# Substitutions in a minibinder against UPF0306 protein PM1958

The target is UPF0306 protein PM1958 from *Pasteurella multocida*.

Target sequence: MHKRVVDFIKKQYLFTLACTENNLPWANAFYYVFDEKENRLIYITGDQTHHAKVLRNNSRVAGTIFVPTKFVPSLQGVQFTGRSSQLFSTQAEQARALYKTEYSHHLIDQLTVWQVELEYVRLVDNSLGLFSTIEWRKGQVVEETDHYA

Starting binder sequence: SRREAVLERARGANVAEMKEIGAEALEELLELVPPDDKEDVFMRAHIVERNNNREELVEMIRGIADDVEAAEAANQ

Computed backbone of the complex, before any changes:
């Protein structure tokens, strides 16, 4: 994944996650932690919420991470797709520990740990040039070469 | 009252202690609300954690204490 995409995702803390069941979309905002090694987003939520019930039947998700602004030249954000699932046992313990590197409140231990396995990511950054984008796809080999100025 | 006791604790607290008071009250609220409302309670915990303004934290704690009282009444 390109360094600029990674740095943007690491700097933010809140995403909107969209799920669907029977062509009915549903969306929520979550505080997340980015696991760069596994190319995933980690979040905490209740396992009896509407979105949890939807996700157990259809793990496919899309979402956004955008910096709020009214100034179009400053618009920055990520669009992503992937699969979201609840984690259990050792995987949940490891992901919760990673989440606690950024957040510390008591409620982190009271709810369930979930992930988004990223499959596609698109950074939009108007500060790099109007409509500038950088993309990443899972399984795509990205070789960084010294052909930049 | 229990609400008044929480607010008295908050008046005597520093910012870090206020965040702990807020998180404890939200933990109580989490047990009282329906499943679909638990996400809003969790979101409020992040908002409390990120706030460093004493006056705002006192108001948040007051609002949480009010909601706990209302949720207890609704569950009777």
């Amino acid at each position: 994944m390109h360094k600029r995409v990674v740095d943007f995702i690491k700097k933010q803390y809140l995403f909107t996650l969209a799920c669907t069941e029977n062509n009915l979309p549903w969306a929520n905002a979550f505080y997340y932690v980015f696991d760069e090694k596994e190319n995933r987003l980690i979040y905490i939520t209740g396992d009896q919420t509407h979105h949890a019930k939807v996700l157990r039947n259809n793990s496919r998700v899309a979402g956004t991470i955008f910096v709020p602004t009214k100034f179009v030249p400053s618009l920055q954000g990520v669009q992503f797709t992937g699969r979201s699932s609840q984690l259990f046992s050792t995987q949940a313990e490891q992901a919760r520990a990673l989440y606690k590197t950024e957040y510390s409140h008591h409620l982190i231990d009271q709810l369930t740990v979930w992930q988004v396995e990223l499959e596609y990511v698109r950074l939009v950054d108007n500060s790099l040039g109007l409509f500038s984008t950088i993309e990443w796809r899972k399984g795509q080999v990205v070789e960084e070469t010294d052909h930049y100025a | 009252s229990r609400r008044e006791a929480v607010l008295e604790r908050a008046r005597g607290a520093n910012v870090a202690e206020m965040k702990e008071i807020g998180a404890e009250a939200l933990e109580e609220l989490l047990e009282l609300v329906p499943p679909d409302d638990k996400e809003d309670v969790f979101m409020r915990a992040h908002i409390v954690e990120r706030n460093n303004n004493r006056e705002e934290l006192v108001e948040m704690i007051r609002g949480i204490a009010d909601d706990v009282e209302a949720a207890e009444a609704a569950n009777q």

All structures and binding effects are computed rather than measured, and may be mistaken.

## Trial 1

The starting design, the first incumbent, receives p.Glu27Asp/p.Glu39Asp/p.Phe42Leu. Binder Glu27 hydrogen-bonds to target Gln110, and Glu39 bonds to target Thr45 while touching Phe30 and His51. Binder Phe42 sits among target Ile44, His105, Leu107, Ile108 and Leu111.

The variant ranks about the same and is set aside. Asp27 bonds instead to target His105 and His106, Asp39 bonds to Thr45 and the Gly46 backbone, and Leu42 retains only Ile44 and Leu107. New hydrogen bonds may offset the reduced packing.

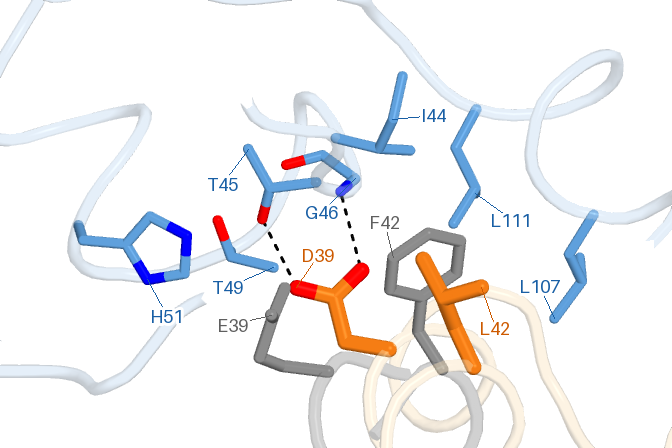
The p.Glu39Asp/p.Phe42Leu sites, with old side chains gray, new ones orange and target residues, including Ile44, Thr45 and Leu107, blue. Each close-up shows one of several predicted models, with close polar atoms joined by dashes; the text follows the consensus of the predictions, so the two can differ.

## Trial 2

In helix 3 of the binder, p.Arg50Ser replaces an arginine lying against target Tyr13 and Tyr31.

The modelled interaction is essentially unchanged, and the incumbent stays. Ser50 makes no lasting target contact, which suggests that the tyrosine contacts are dispensable or that shifts elsewhere compensate.

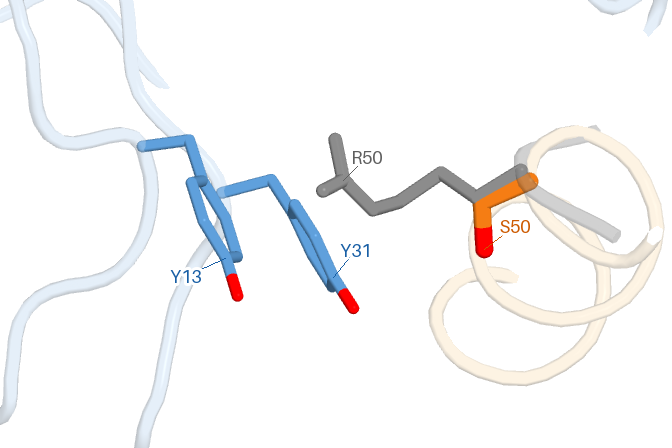
Substitution p.Arg50Ser beside target Tyr13 and Tyr31.

## Trial 3

The combination p.Asp36Arg/p.Ala45Ser/p.Arg50Thr also falls in helix 3. Binder Asp36 bonds to the backbone of target His50, Ala45 touches target His105 and Leu107, and Arg50 meets the two tyrosines.

This variant is expected to be a far weaker binder. It cannot be placed reliably on the target, so no contacts explain the drop and no single substitution can be blamed.

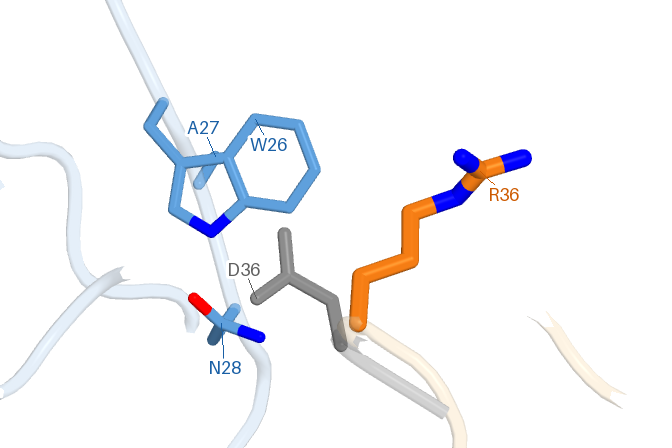
Substitution p.Asp36Arg, with the old binder laid onto the new pose, near target Trp26, Ala27 and Asn28.

## Trial 4

Early in helix 3, p.Pro35Leu replaces a proline that rests on target Gln48.

The change is computed to be strongly unfavorable, and the binder's position becomes uncertain. Proline restricts the backbone and often suits the first turn of a helix, so its role here may be to hold the local shape.

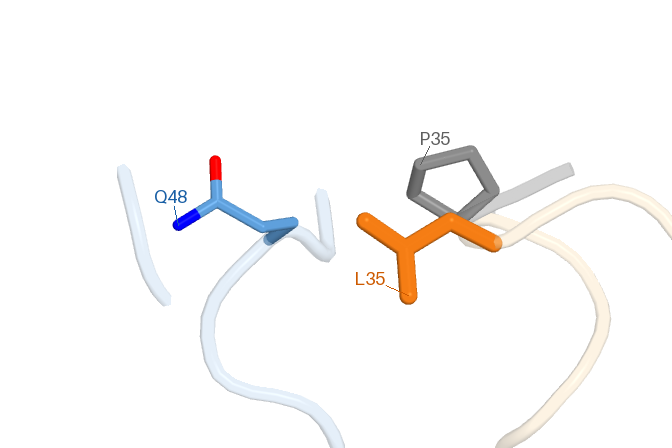
Substitution p.Pro35Leu with target Gln48.

## Trial 5

This trial applies p.Glu24Asp/p.Ala45Gly/p.Asn52Glu. Binder Glu24 in helix 2 grazes target His106, Ala45 contacts target His105 and Leu107, and the binder's loop residue Asn52 has no consistent partner.

The variant ranks worse and is dropped. With no dependable model of the complex, the cause cannot be traced to a contact or to one substitution.

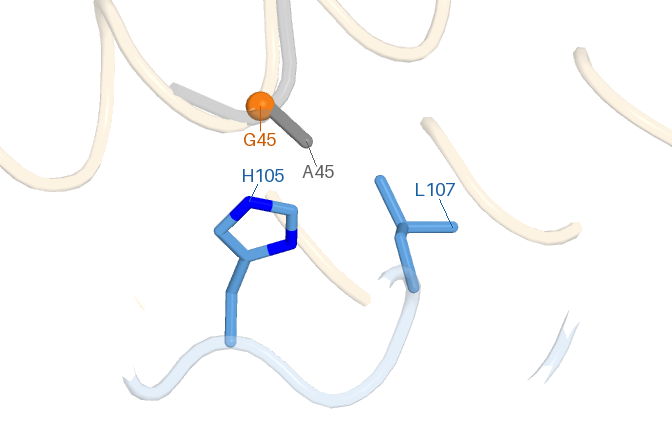
The p.Ala45Gly site with target His105 and Leu107.

## Trial 6

In helix 2, p.Glu27Ser exchanges the glutamate bonded to target Gln110 for a short, neutral side chain.

The result is a better predicted binder and becomes the incumbent. Ser27 bonds to Gln110 through both side chain and backbone, and packs against target Leu107. Binder Glu31 also gains a bond to Gln110, while Asp36 loses its bond to target His50. The smaller residue probably lets helix 2 fit more snugly.

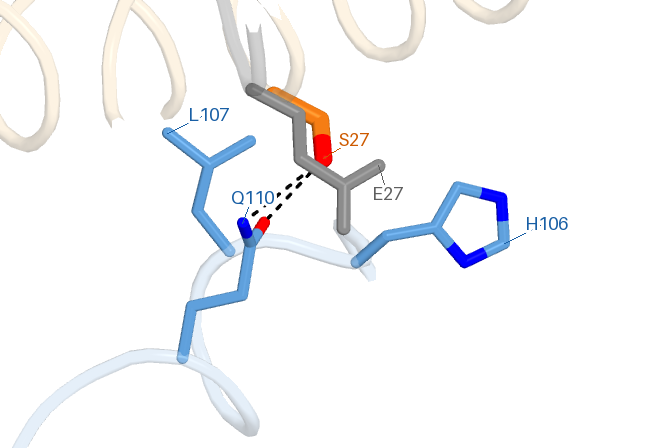
Substitution p.Glu27Ser among target His106, Leu107 and Gln110.

## Trial 7

The incumbent now receives p.Ser27Leu/p.Ala45Thr/p.Arg50Met. Binder Ser27 engages target Leu107 and Gln110, Ala45 touches target His105 and Leu107, and Arg50 lies on target Tyr13 and Tyr31.

The variant ranks far worse, with no trustworthy placement. Leucine cannot supply serine's side-chain hydrogen bond, and added bulk at positions 27 and 45 may crowd Leu107, but neither effect is isolated.

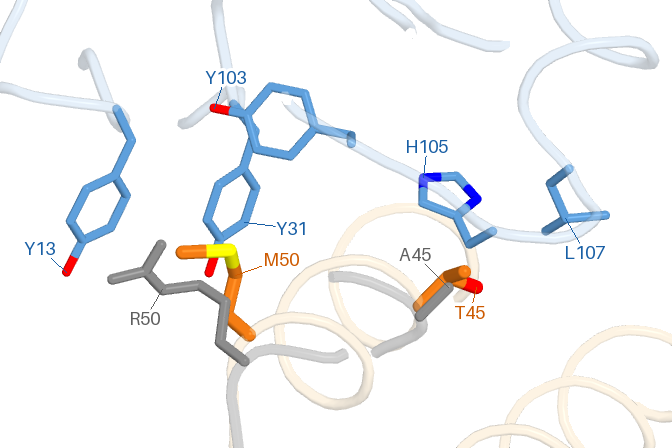
The p.Ala45Thr/p.Arg50Met sites with target Tyr13, Tyr31, His105 and Leu107.

## Trial 8

The set p.Glu39Asp/p.Phe42Leu/p.His46Tyr runs along one face of helix 3. Binder Glu39 bonds to target Thr45, and Phe42 fills the hydrophobic patch around target Ile44. Binder His46 contacts target Tyr31, Tyr99, Tyr103 and His105, hydrogen-bonding to Tyr99 and His105.

The modelled interaction gets weaker. Asp39 bonds to target Thr45, Gly46 and His51, while Leu42 loses target His105 and Ile108. Tyr46 keeps all four neighbors but lacks the His105 bond, a possible contributor to the decline.

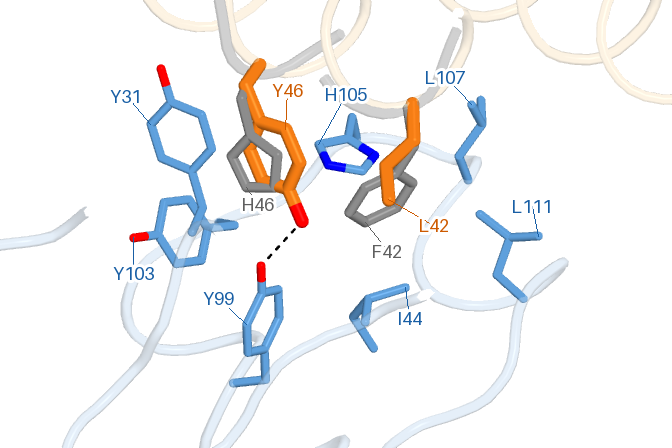
The p.Phe42Leu/p.His46Tyr sites with target Tyr31, Ile44, Tyr99, His105 and Leu107.

## Trial 9

In p.Met18Gln/p.Glu39Asp/p.Phe42Leu, the same changes opposite target Thr45 and the hydrophobic patch accompany one at binder Met18, a helix 2 residue without persistent target contact.

The combination is computed to be roughly neutral and is not retained. Gln18 remains unengaged, Asp39 bonds to target Thr45 and Gly46, and Leu42 touches target Ile44, Leu107 and Leu111. The comparison points to Tyr46 as the likely liability in trial 8.

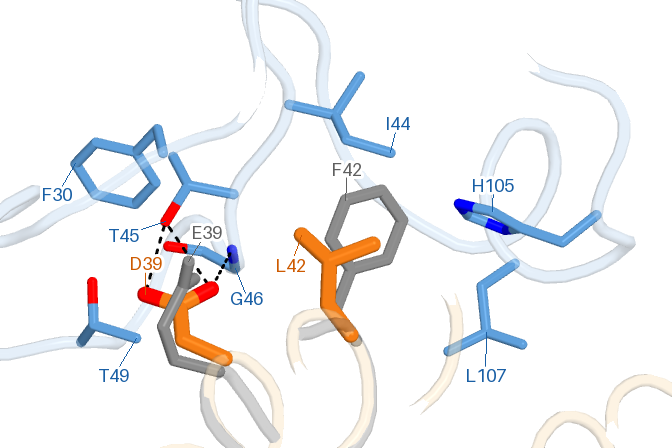
The p.Glu39Asp/p.Phe42Leu sites with target Ile44, Thr45, Gly46 and Leu107.

## Trial 10

This trial introduces p.Glu24Asp/p.Glu31Lys/p.Ala45Gly. In the incumbent, Glu24 has no stable partner, Glu31 bonds to target Gln110, and Ala45 touches target His105 and Leu107.

The variant ranks slightly better, and all three substitutions carry forward. Asp24, Lys31 and Gly45 only brush target His106, Gln110 and His105, respectively. Binder Glu49 gains packing against His105, and Asp36 regains its bond to target His50, so the benefit may be indirect. Trial 5 shares two of these substitutions, which suggests that its decline reflects p.Asn52Glu or the different residues at 27 and 31.

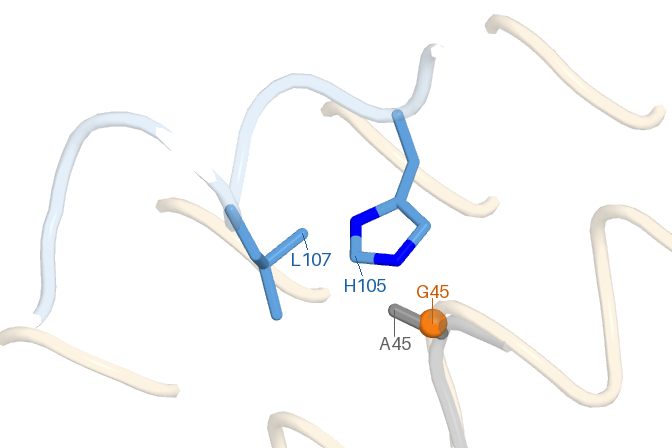
Substitution p.Ala45Gly next to target His105 and Leu107.

## Trial 11

Applied alone, p.Glu39Asp shortens the acidic side chain that bonds to target Thr45 and touches Phe30 and His51.

The design is expected to be a slightly stronger binder and becomes the incumbent. Asp39 packs against Thr45, keeps that hydrogen bond, and adds others to target His51 and the Gly46 backbone. One fewer methylene apparently positions the carboxylate better among these donors.

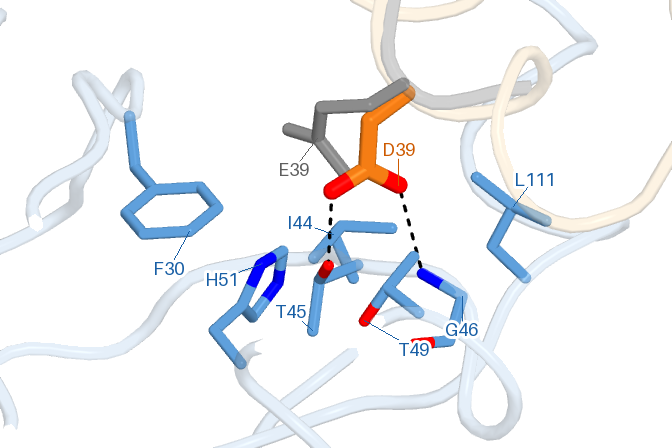
Substitution p.Glu39Asp with target Phe30, Thr45, Gly46 and His51.

## Trial 12

In helix 2, p.Lys31Val replaces a lysine that only skims target Gln110.

The variant is a poorer predicted binder. Val31 is equally peripheral, so its own contacts do not explain the result. Binder Ser27 loses its backbone bond to Gln110, and Glu49 its bond to the target His105 backbone. Valine's low helix propensity may disturb the fit.

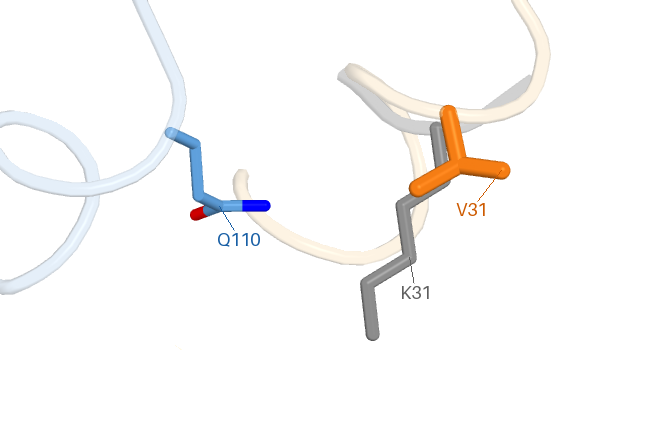
Substitution p.Lys31Val near target Gln110.

## Trial 13

With p.Phe42Ile, a branched aliphatic group replaces the binder ring that contacts target Ile44, His105, Leu107, Ile108 and Leu111.

The modelled interaction gets much weaker. Ile42 reaches only Leu107 and Leu111, probably leaving the patch underfilled. Leucine, tested only alongside other substitutions, keeps the Ile44 contact and appears better tolerated, so shape seems to matter as well as hydrophobicity.

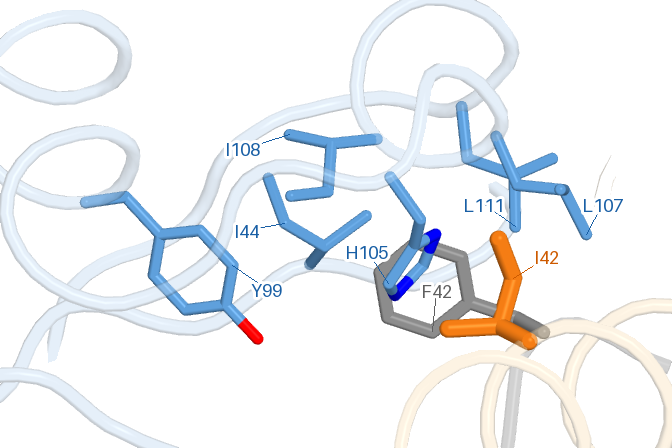
Substitution p.Phe42Ile among target Ile44, His105, Leu107, Ile108 and Leu111.

## Trial 14

The substitution p.His46Phe places a nonpolar ring where the binder's histidine bonds to target Tyr99 and His105 and touches Tyr31 and Tyr103.

It is computed to be highly unfavorable. Phe46 contacts the same four residues but forms neither hydrogen bond. Together with the tyrosine variant, this suggests that aromatic packing cannot replace histidine's polar interactions.

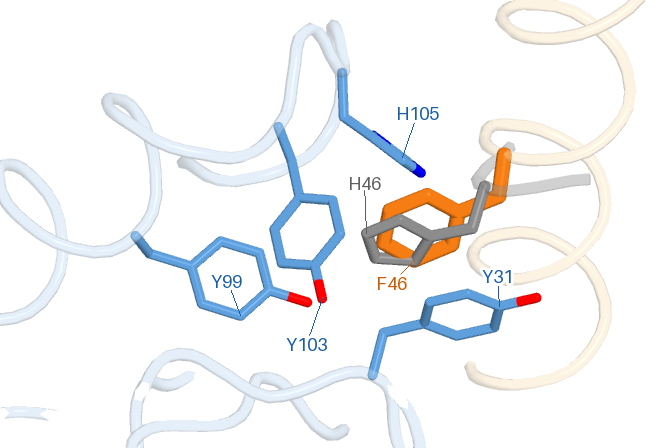
Substitution p.His46Phe with target Tyr31, Tyr99, Tyr103 and His105.

## Trial 15

In p.Asp39Arg, arginine replaces the binder aspartate bonded to target Thr45, Gly46 and His51.

A far poorer predicted binder results, with no well-defined position on the target. A long, cationic hydrogen-bond donor probably cannot fit a site that accommodates either acidic residue.

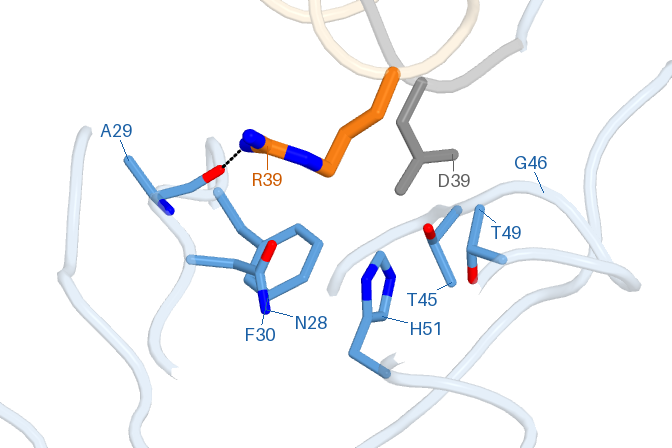
Substitution p.Asp39Arg with target Phe30, Thr45, Gly46 and His51.

## Trial 16

In helix 2, p.Ala23Gly removes a methyl group in marginal contact with target His105 and Leu107.

The variant ranks worse. Gly23 lightly touches target His106 and Leu107. Binder Ser27 loses its backbone bond to target Gln110, and Glu49 loses contacts with target Tyr103 and the Ser104 backbone. Glycine may loosen this helix.

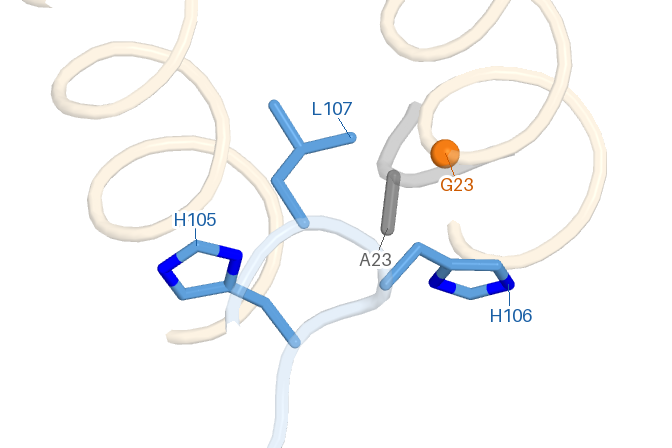
Substitution p.Ala23Gly near target His105, His106 and Leu107.

## Final design and target preferences

The best design is that of trial 11, carrying p.Glu24Asp/p.Glu27Ser/p.Glu31Lys/p.Glu39Asp/p.Ala45Gly. It ranks far better than the start, and its interface is predicted with moderate confidence.

Final sequence: SRREAVLERARGANVAEMKEIGADALSELLKLVPPDDKDDVFMRGHIVERNNNREELVEMIRGIADDVEAAEAANQ

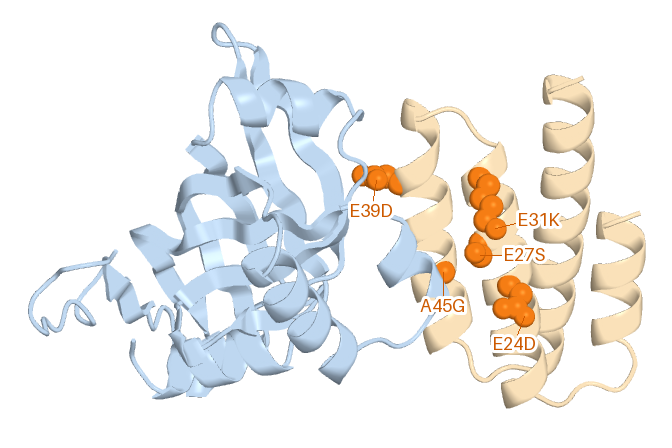
The final complex, with the target pale blue, the binder pale orange and side chains that differ from the start as orange spheres.

The predictions favor an interface carried by binder helix 3. Position 39 suits an acid, preferably aspartate, facing target Thr45, Gly46 and His51. Position 42 suits phenylalanine, which spans the target patch of Ile44, Leu107, Ile108 and Leu111. Position 46 suits histidine, bonded to target Tyr99 and His105. Binder Pro35 is best retained, whereas Arg50 tolerates serine. Binder Glu49 bonds to target Ser104 and His105, although no substitution tests it. On helix 2, the models prefer a small, polar serine at 27, opposite target Gln110.

The predictions disfavor arginine at binder position 39, isoleucine at 42, phenylalanine and probably tyrosine at 46, and leucine at 35. They also penalize glycine at 23 and valine at 31, even though these residues make little direct contact with the target.